Scientist: The target is an anti-sigma factor antagonist from Ectothiorhodospiraceae, with this sequence: MPLTTSYSDEDGELIIRISGQFDFGLHRDFRDAYRNATGVRRFVVDLADTEYMDSSALGMLLLLREHAESHSSQVELRNVSGELERILRIANFHQLFPMRN

The starting antibody Fv, numbered sequentially along each chain, is: VH: QVQLVQSGAEVRKPGASVKVSCKASGDNFILLVISWVRQAPGQGLEWMGSISALFGRAAYAQKFQGRVTITADESTSTAYMELSSLRSEDTAIYYCARGTVLRLYFDSWGKGTLVTVSS VL: DIQMTQSPSTLSASIGDRVTITCRASEGIDGVLAWYQQKPGKAPKLLIYKASSLESGAPSRFSGSGSGTDFTLTISSLQPDDFATYYCQQALEPPYTFGGGTKLEIK

Co-folded model of the target and the binder:
Amino acid sequence: MPLTTSYSDEDGELIIRISGQFDFGLHRDFRDAYRNATGVRRFVVDLADTEYMDSSALGMLLLLREHAESHSSQVELRNVSGELERILRIANFHQLFPMRN
Amino acid sequence: QVQLVQSGAEVRKPGASVKVSCKASGDNFILLVISWVRQAPGQGLEWMGSISALFGRAAYAQKFQGRVTITADESTSTAYMELSSLRSEDTAIYYCARGTVLRLYFDSWGKGTLVTVSS
Amino acid sequence: DIQMTQSPSTLSASIGDRVTITCRASEGIDGVLAWYQQKPGKAPKLLIYKASSLESGAPSRFSGSGSGTDFTLTISSLQPDDFATYYCQQALEPPYTFGGGTKLEIK
Repeated sequence: MPLTTSYSDEDGELIIRISGQFDFGLHRDFRDAYRNATGVRRFVVDLADTEYMDSSALGMLLLLREHAESHSSQVELRNVSGELERILRIANFHQLFPMRN
Repeated sequence: QVQLVQSGAEVRKPGASVKVSCKASGDNFILLVISWVRQAPGQGLEWMGSISALFGRAAYAQKFQGRVTITADESTSTAYMELSSLRSEDTAIYYCARGTVLRLYFDSWGKGTLVTVSS
Repeated sequence: DIQMTQSPSTLSASIGDRVTITCRASEGIDGVLAWYQQKPGKAPKLLIYKASSLESGAPSRFSGSGSGTDFTLTISSLQPDDFATYYCQQALEPPYTFGGGTKLEIK
């Protein structure tokens, strides 16, 4: 499953896990993971198993952030490492999203 | 302010290839997304493809897949579009346009490069 | 692919008129919609981004609205400089498709 979701009731977190390629092919599934979510305290994008991302992935993250802001929710990136971390830092996403393990 | 400077007009015969350049200045090139948009005489705008130096991959409209190659050279801050197997229907003005990885809307455009394909 | 349908294809109007141009996406695009103005012999120019945000330097008489699949560009009081062709574009996902254009002509 290239994209899975889970909700942590105790933390109020909607976790979106990306496995393999985080590219434009996932845009609909990514949007559907969050667009109808209400009452979410924090959206989490878990990149532990993500092997690649492209520029559309950055756009998808920005759209999630806009959604979260309009719903008074937070967004965080988890398990970012290696080449993905380099890309996100060059694009200054570390200033837009908390990055946690 | 980013300026996009495109190479000059080209005339080609059917079956040939053409390569158009787009030099960007005034911004951090690695953050740019350079897109190629064409406009045939009297016609609308048609997106051909885009590239980001940060990711190194181009995305292409399916109509042009296999005939168009879009590349970027960060050291010269220049993007290229090469269209092969030219037909008379490829006669058009070819624009480059830019957004960034943070803002994908085309907020700066080159002046266009006329490519004429005639026998 | 997301199709963008623009209407009308041609619109005749007088200076001072309120003008509305519409654009419909074949599926929801999350408001990731741009409007461009193009004058003959010139490159397009961004007017509106994110469906309703006015680009820096664009005249305040231009406004955009809409959500989901239905979007509009409005010129509140038409000026001589506004006679041009207008294109919408979805910028959500490749291919970043344009509408067919609306040519705005002086009546």

Colleague: All structures and outcomes here are computational predictions, untested by experiment.

Scientist: Explain briefly how heavy-chain L31N with light-chain G31M changes binding.

Colleague: Predicted binding falls sharply. Heavy-chain L31 rests against target I90, while light-chain G31 has no steady contact. The variant has no reliable pose, and either the lost hydrophobic contact or the added bulk could be responsible.

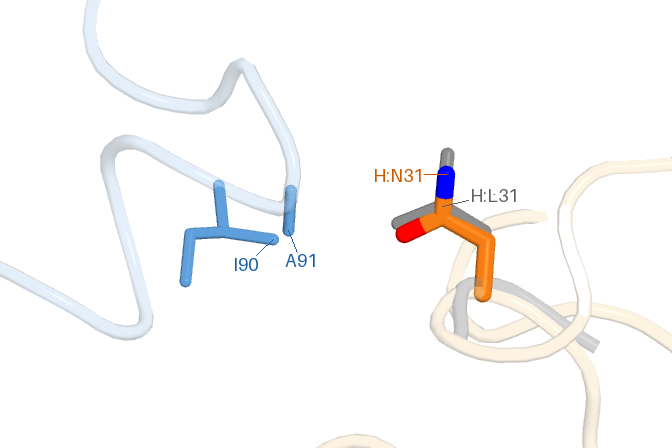
Heavy-chain L31N near target I90 and A91, with the old side chain gray, the new one orange and target residues blue. Only one of the repeated predictions is pictured each time, with dashes for its possible hydrogen bonds; the text follows the consensus of the predictions, so the two can differ.

Scientist: Should I expect heavy-chain I30F to leave binding intact, or change it?

Colleague: Expect it to stay about the same. Both side chains lie against target I90, so the larger ring seems tolerated without adding anything. The parent sequence stays.

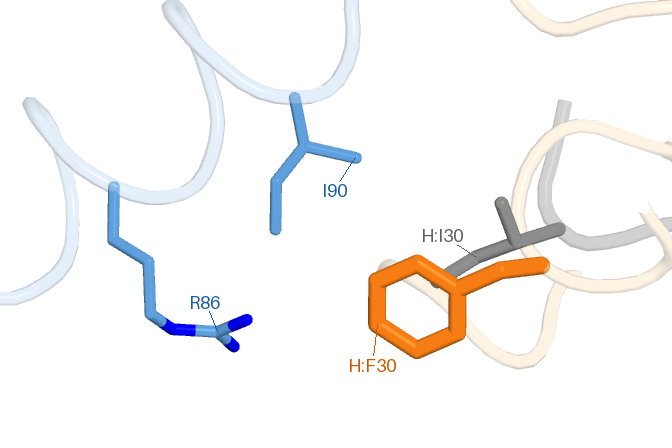
Heavy-chain I30F beside target R86 and I90.

Scientist: Is light-chain K50P worth synthesizing for tighter binding?

Colleague: No, it is predicted to bind worse. The lysine forms a salt bridge with target E66, and the variant cannot be placed confidently. Proline removes the charge and may also distort CDR-L2.

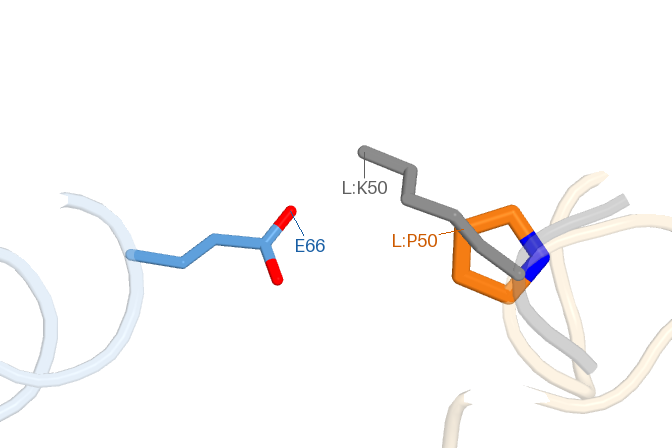
Light-chain K50P beside target E66.

Scientist: How does heavy-chain L31H alone affect binding?

Colleague: It erodes predicted binding, and the pose becomes uncertain. A polar ring is probably a poorer partner than leucine for target I90.

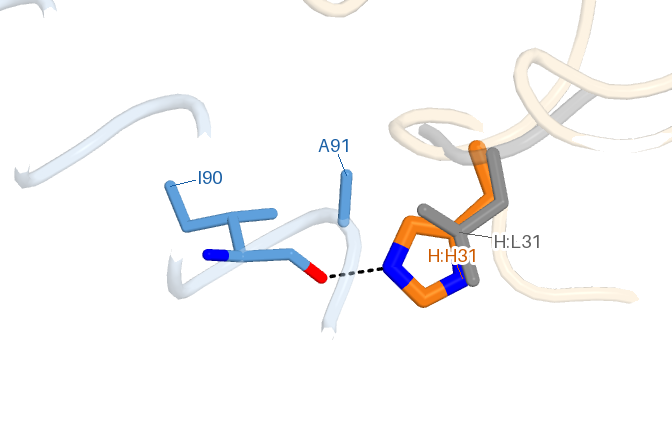
Heavy-chain L31H near target I90 and A91.

Scientist: Would heavy-chain L31D with light-chain E27L change binding?

Colleague: Yes, much for the worse in the prediction, with no dependable pose. One mutation puts a charge where leucine meets target I90; the other removes the acid paired with target R28. Their effects can't be separated, though every variant so far with a polar heavy-chain residue 31 does worse.

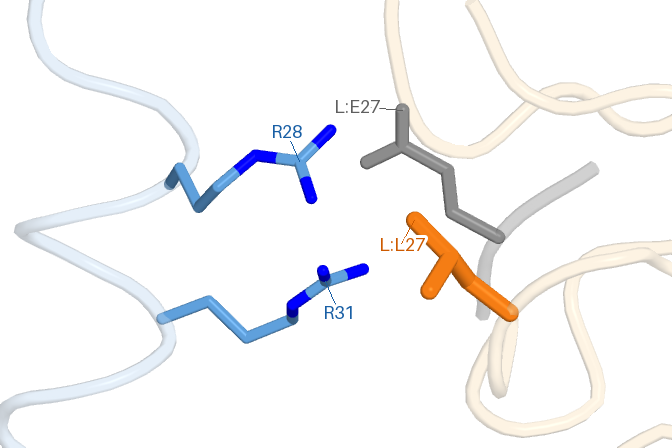
Light-chain E27L near target R28 and R31.

Scientist: Is heavy-chain L54V worth making?

Colleague: No, its predicted binding is weaker. The leucine sits against I87 and I90 on a target helix. Valine is also hydrophobic but may be too short to reach them, although the pose is too uncertain to confirm that.

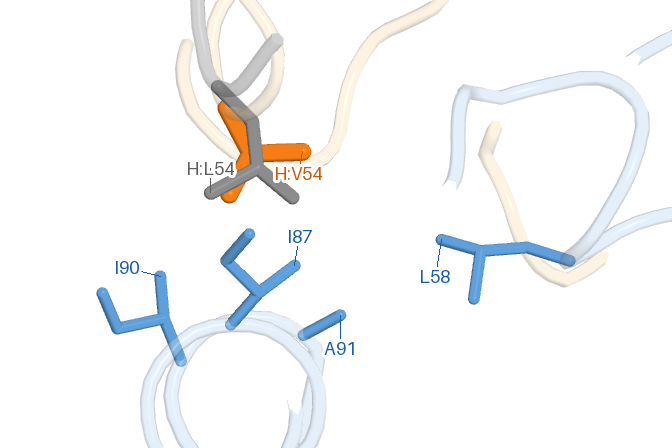
Heavy-chain L54V near target L58, I87, I90 and A91.

Scientist: What does light-chain G28A do to binding?

Colleague: It leaves predicted binding about as is. The glycine makes a backbone hydrogen bond with target R31, whereas alanine only grazes that residue. The bond seems dispensable, but the parent sequence keeps glycine.

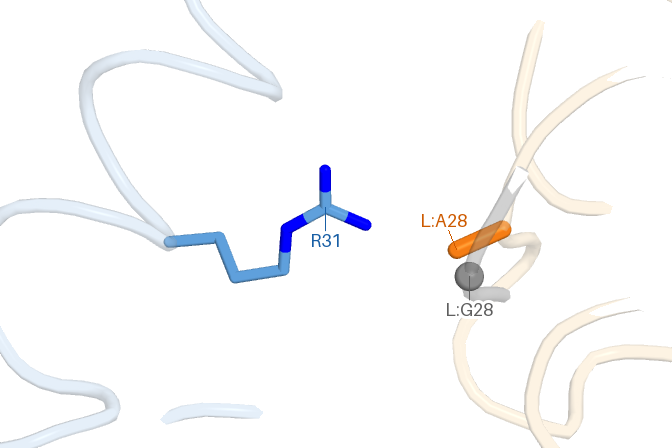
Light-chain G28A beside target R31.

Scientist: Should I expect binding to hold with heavy-chain F55M?

Colleague: Yes, expect little change. Phenylalanine nestles among target M53, D54, S55, L58 and I87, and methionine keeps all but M53. A large nonpolar side chain apparently suffices without a ring. The mutation isn't carried forward.

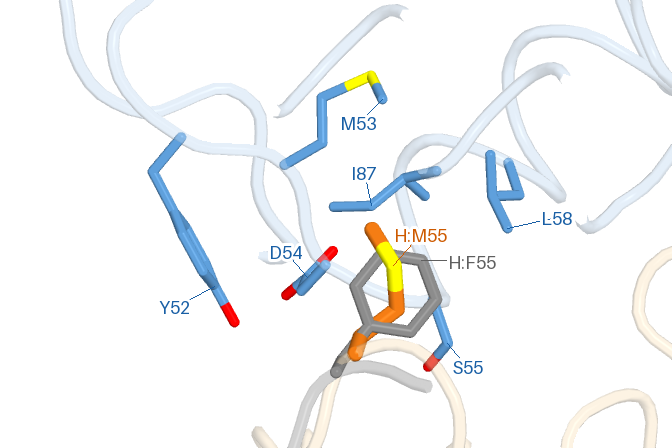
Heavy-chain F55M among target Y52, M53, D54, S55, L58 and I87.

Scientist: Is heavy-chain L102I with light-chain I29V worth synthesizing?

Colleague: Probably not; predicted binding looks unchanged. Heavy-chain I102 keeps the leucine's contact with target F93 and adds target L62, with no evident benefit. Light-chain residue 29 has no steady contact either way.

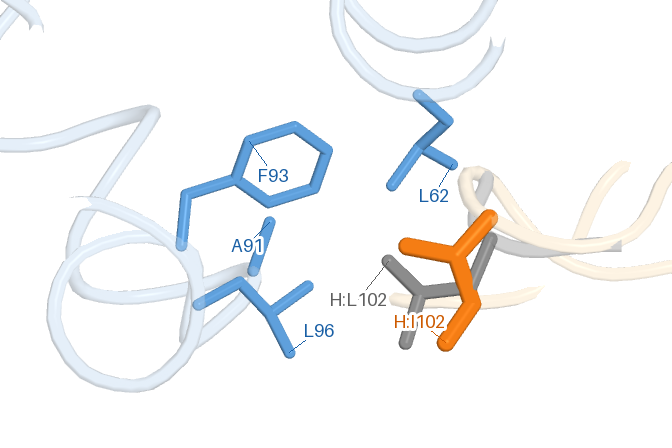
Heavy-chain L102I near target L62, A91, F93 and L96.

Scientist: Explain how heavy-chain R57V changes binding.

Colleague: It greatly weakens predicted binding. The arginine lies against target Y52 and hydrogen-bonds to it, while the variant has no trustworthy pose. Valine lacks both the reach and the polar tip, which probably explains the loss.

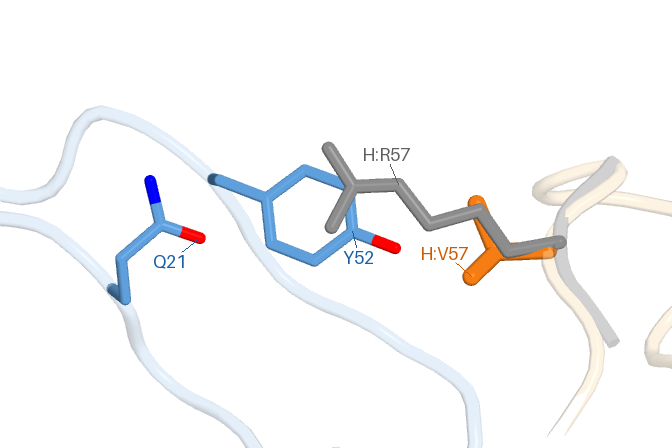
Heavy-chain R57V near target Q21 and Y52.

Scientist: Will light-chain E93M leave binding intact, or change it?

Colleague: It is predicted to change it, much for the better. Glutamate touches and hydrogen-bonds to target H27. Methionine gives up the bond but lies against both H27 and target R28. It may cover the histidine ring and the arginine's hydrocarbon stem without the cost of burying a charge. This becomes the parent sequence.

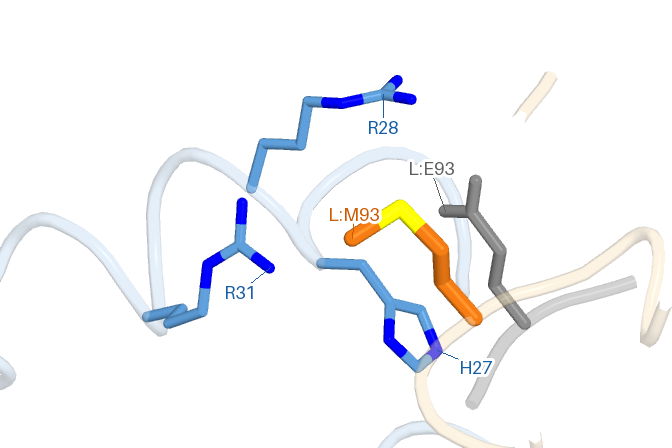
Light-chain E93M near target H27, R28 and R31.

Scientist: Would you synthesize heavy-chain F55Y with light-chain E27S?

Colleague: No, it is predicted to bind far worse, and no convincing pose emerges. Tyrosine adds a hydroxyl where phenylalanine meets target M53, L58 and I87. Serine removes the glutamate's salt bridges, which in this parent sequence reach target R28 and R31. Either could be costly.

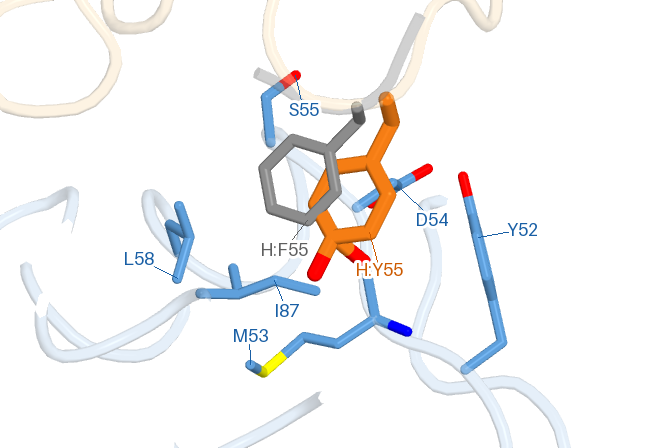
Heavy-chain F55Y among target Y52, M53, D54, S55, L58 and I87.

Scientist: How does heavy-chain L54G affect binding?

Colleague: It lowers predicted binding. Glycine loses the leucine's contacts with target I87 and I90, and heavy-chain F55 slips off target S55. Heavy-chain V101 replaces its neighbor L102 against target F93, and heavy-chain L104 gains target G59 and L62, apparently without compensating. Together with the valine result, this suggests that the position needs leucine's bulk.

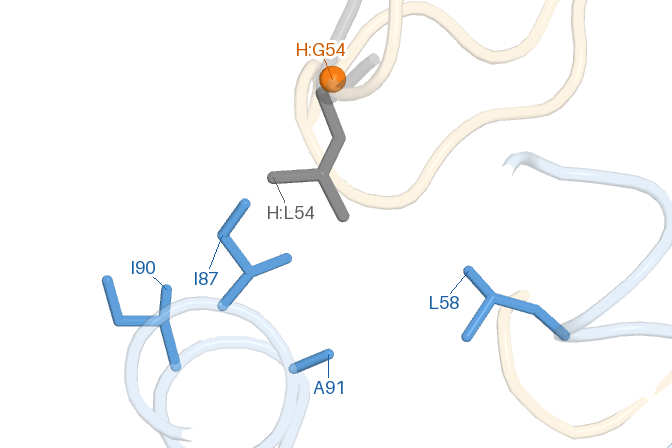
Heavy-chain L54G near target L58, I87, I90 and A91.

Scientist: Should I expect heavy-chain R103S with light-chain P94L to change binding?

Colleague: Yes, expect an improvement. Light-chain L94 keeps the proline's contact with target F24 and adds target H27. Heavy-chain R103 has no steady contact, and serine just brushes target L62. Nearby, heavy-chain V101 gains target A91 and heavy-chain L104 gains target L63. Broader nonpolar contact may explain the gain, but neither mutation can be credited alone. Both join the parent sequence.

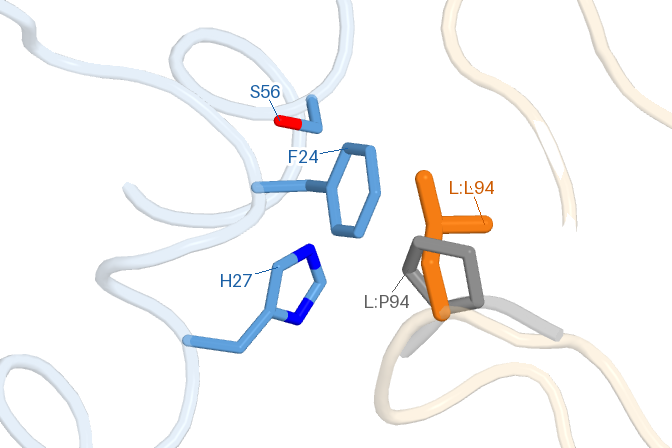
Light-chain P94L near target F24, H27 and S56.

Scientist: Is light-chain L94R worth making from there?

Colleague: No, it is expected to bind worse. Arginine stays against target F24 and adds a salt bridge to target D54 and a hydrogen bond to target S56, but loses target H27. Heavy-chain A59 also leaves target F24, and light-chain V32 leaves target L63. The new polar bonds apparently don't repay the lost packing, so leucine stays.

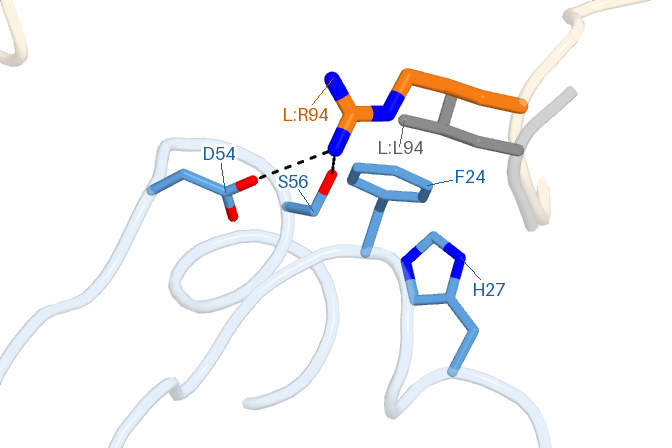
Light-chain L94R near target F24, H27, D54 and S56.

Scientist: What does heavy-chain G99R do to binding?

Colleague: It boosts predicted binding and enters the parent sequence. Glycine has no steady contact, and arginine only skims target S55, so the contacts don't explain the gain.

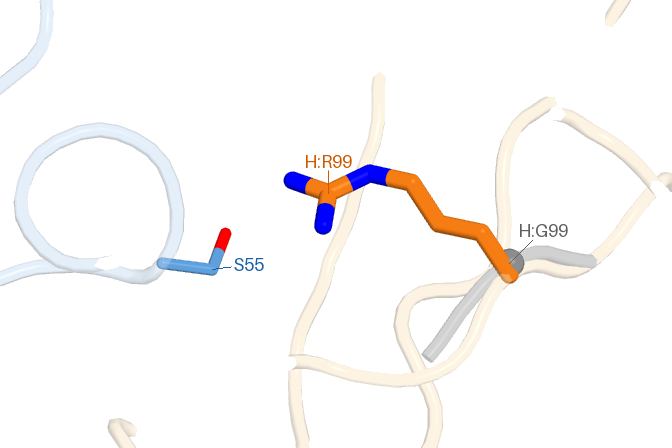
Heavy-chain G99R near target S55.

Scientist: Does heavy-chain S52E leave binding intact, or change it?

Colleague: It leaves predicted binding essentially intact and isn't kept. Serine grazes target S55, whereas glutamate presses against it and hydrogen-bonds to its backbone. Heavy-chain L31 gains target A91, and heavy-chain R57 gains target D54. However, heavy-chain A59, heavy-chain V101 and light-chain L94 lose target F24, A91 and H27, respectively, so the changes may cancel.

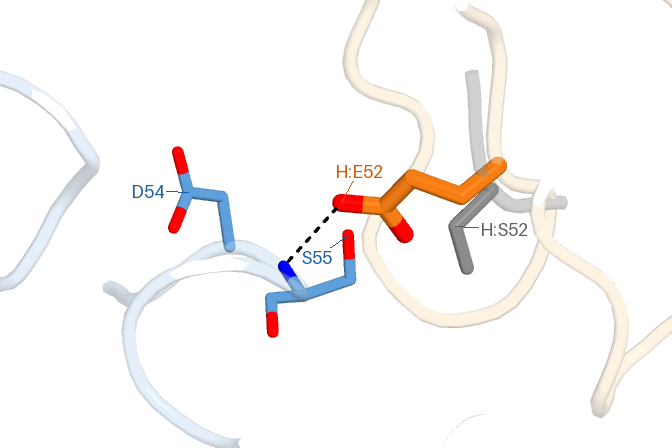
Heavy-chain S52E near target D54 and S55.

Scientist: Which design is best overall?

Colleague: The one with heavy-chain G99R and R103S and light-chain E93M and P94L. It has a confidently modelled interface and is predicted to bind far better than the starting design: VH: QVQLVQSGAEVRKPGASVKVSCKASGDNFILLVISWVRQAPGQGLEWMGSISALFGRAAYAQKFQGRVTITADESTSTAYMELSSLRSEDTAIYYCARRTVLSLYFDSWGKGTLVTVSS VL: DIQMTQSPSTLSASIGDRVTITCRASEGIDGVLAWYQQKPGKAPKLLIYKASSLESGAPSRFSGSGSGTDFTLTISSLQPDDFATYYCQQALMLPYTFGGGTKLEIK

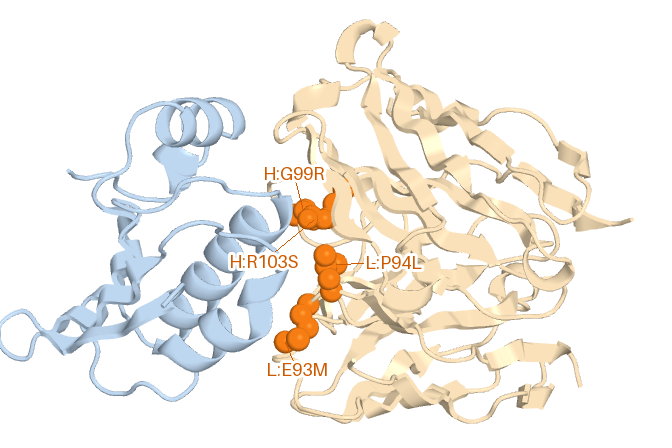
The whole final complex, with the target pale blue, the binder pale orange and side chains that differ from the start as orange spheres.

Scientist: What does this target want from a binder?

Colleague: The predictions favor sizeable nonpolar side chains against its hydrophobic helices: heavy-chain L31 and L54 on target I90, and heavy-chain F55, or methionine, on target L58 and I87. Heavy-chain V101, L102 and L104 extend that cover to target A91, F93 and L63. Around target F24, H27 and R28, they favor light-chain M93 and L94, with methionine giving the clearest single gain.

They also favor keeping light-chain K50 opposite target E66, and heavy-chain R57, which in the final model hydrogen-bonds to target Q21 and pairs with target D23. Light-chain E27 and D30 complement target R28 and R31, though neither is tested alone. Heavy-chain R99 is predicted to help, for unclear reasons.

The predictions argue against polar residues at heavy-chain 31, smaller ones at heavy-chain 54, stripping away those charged partners, and trading the packing at light-chain 94 for polar bonds.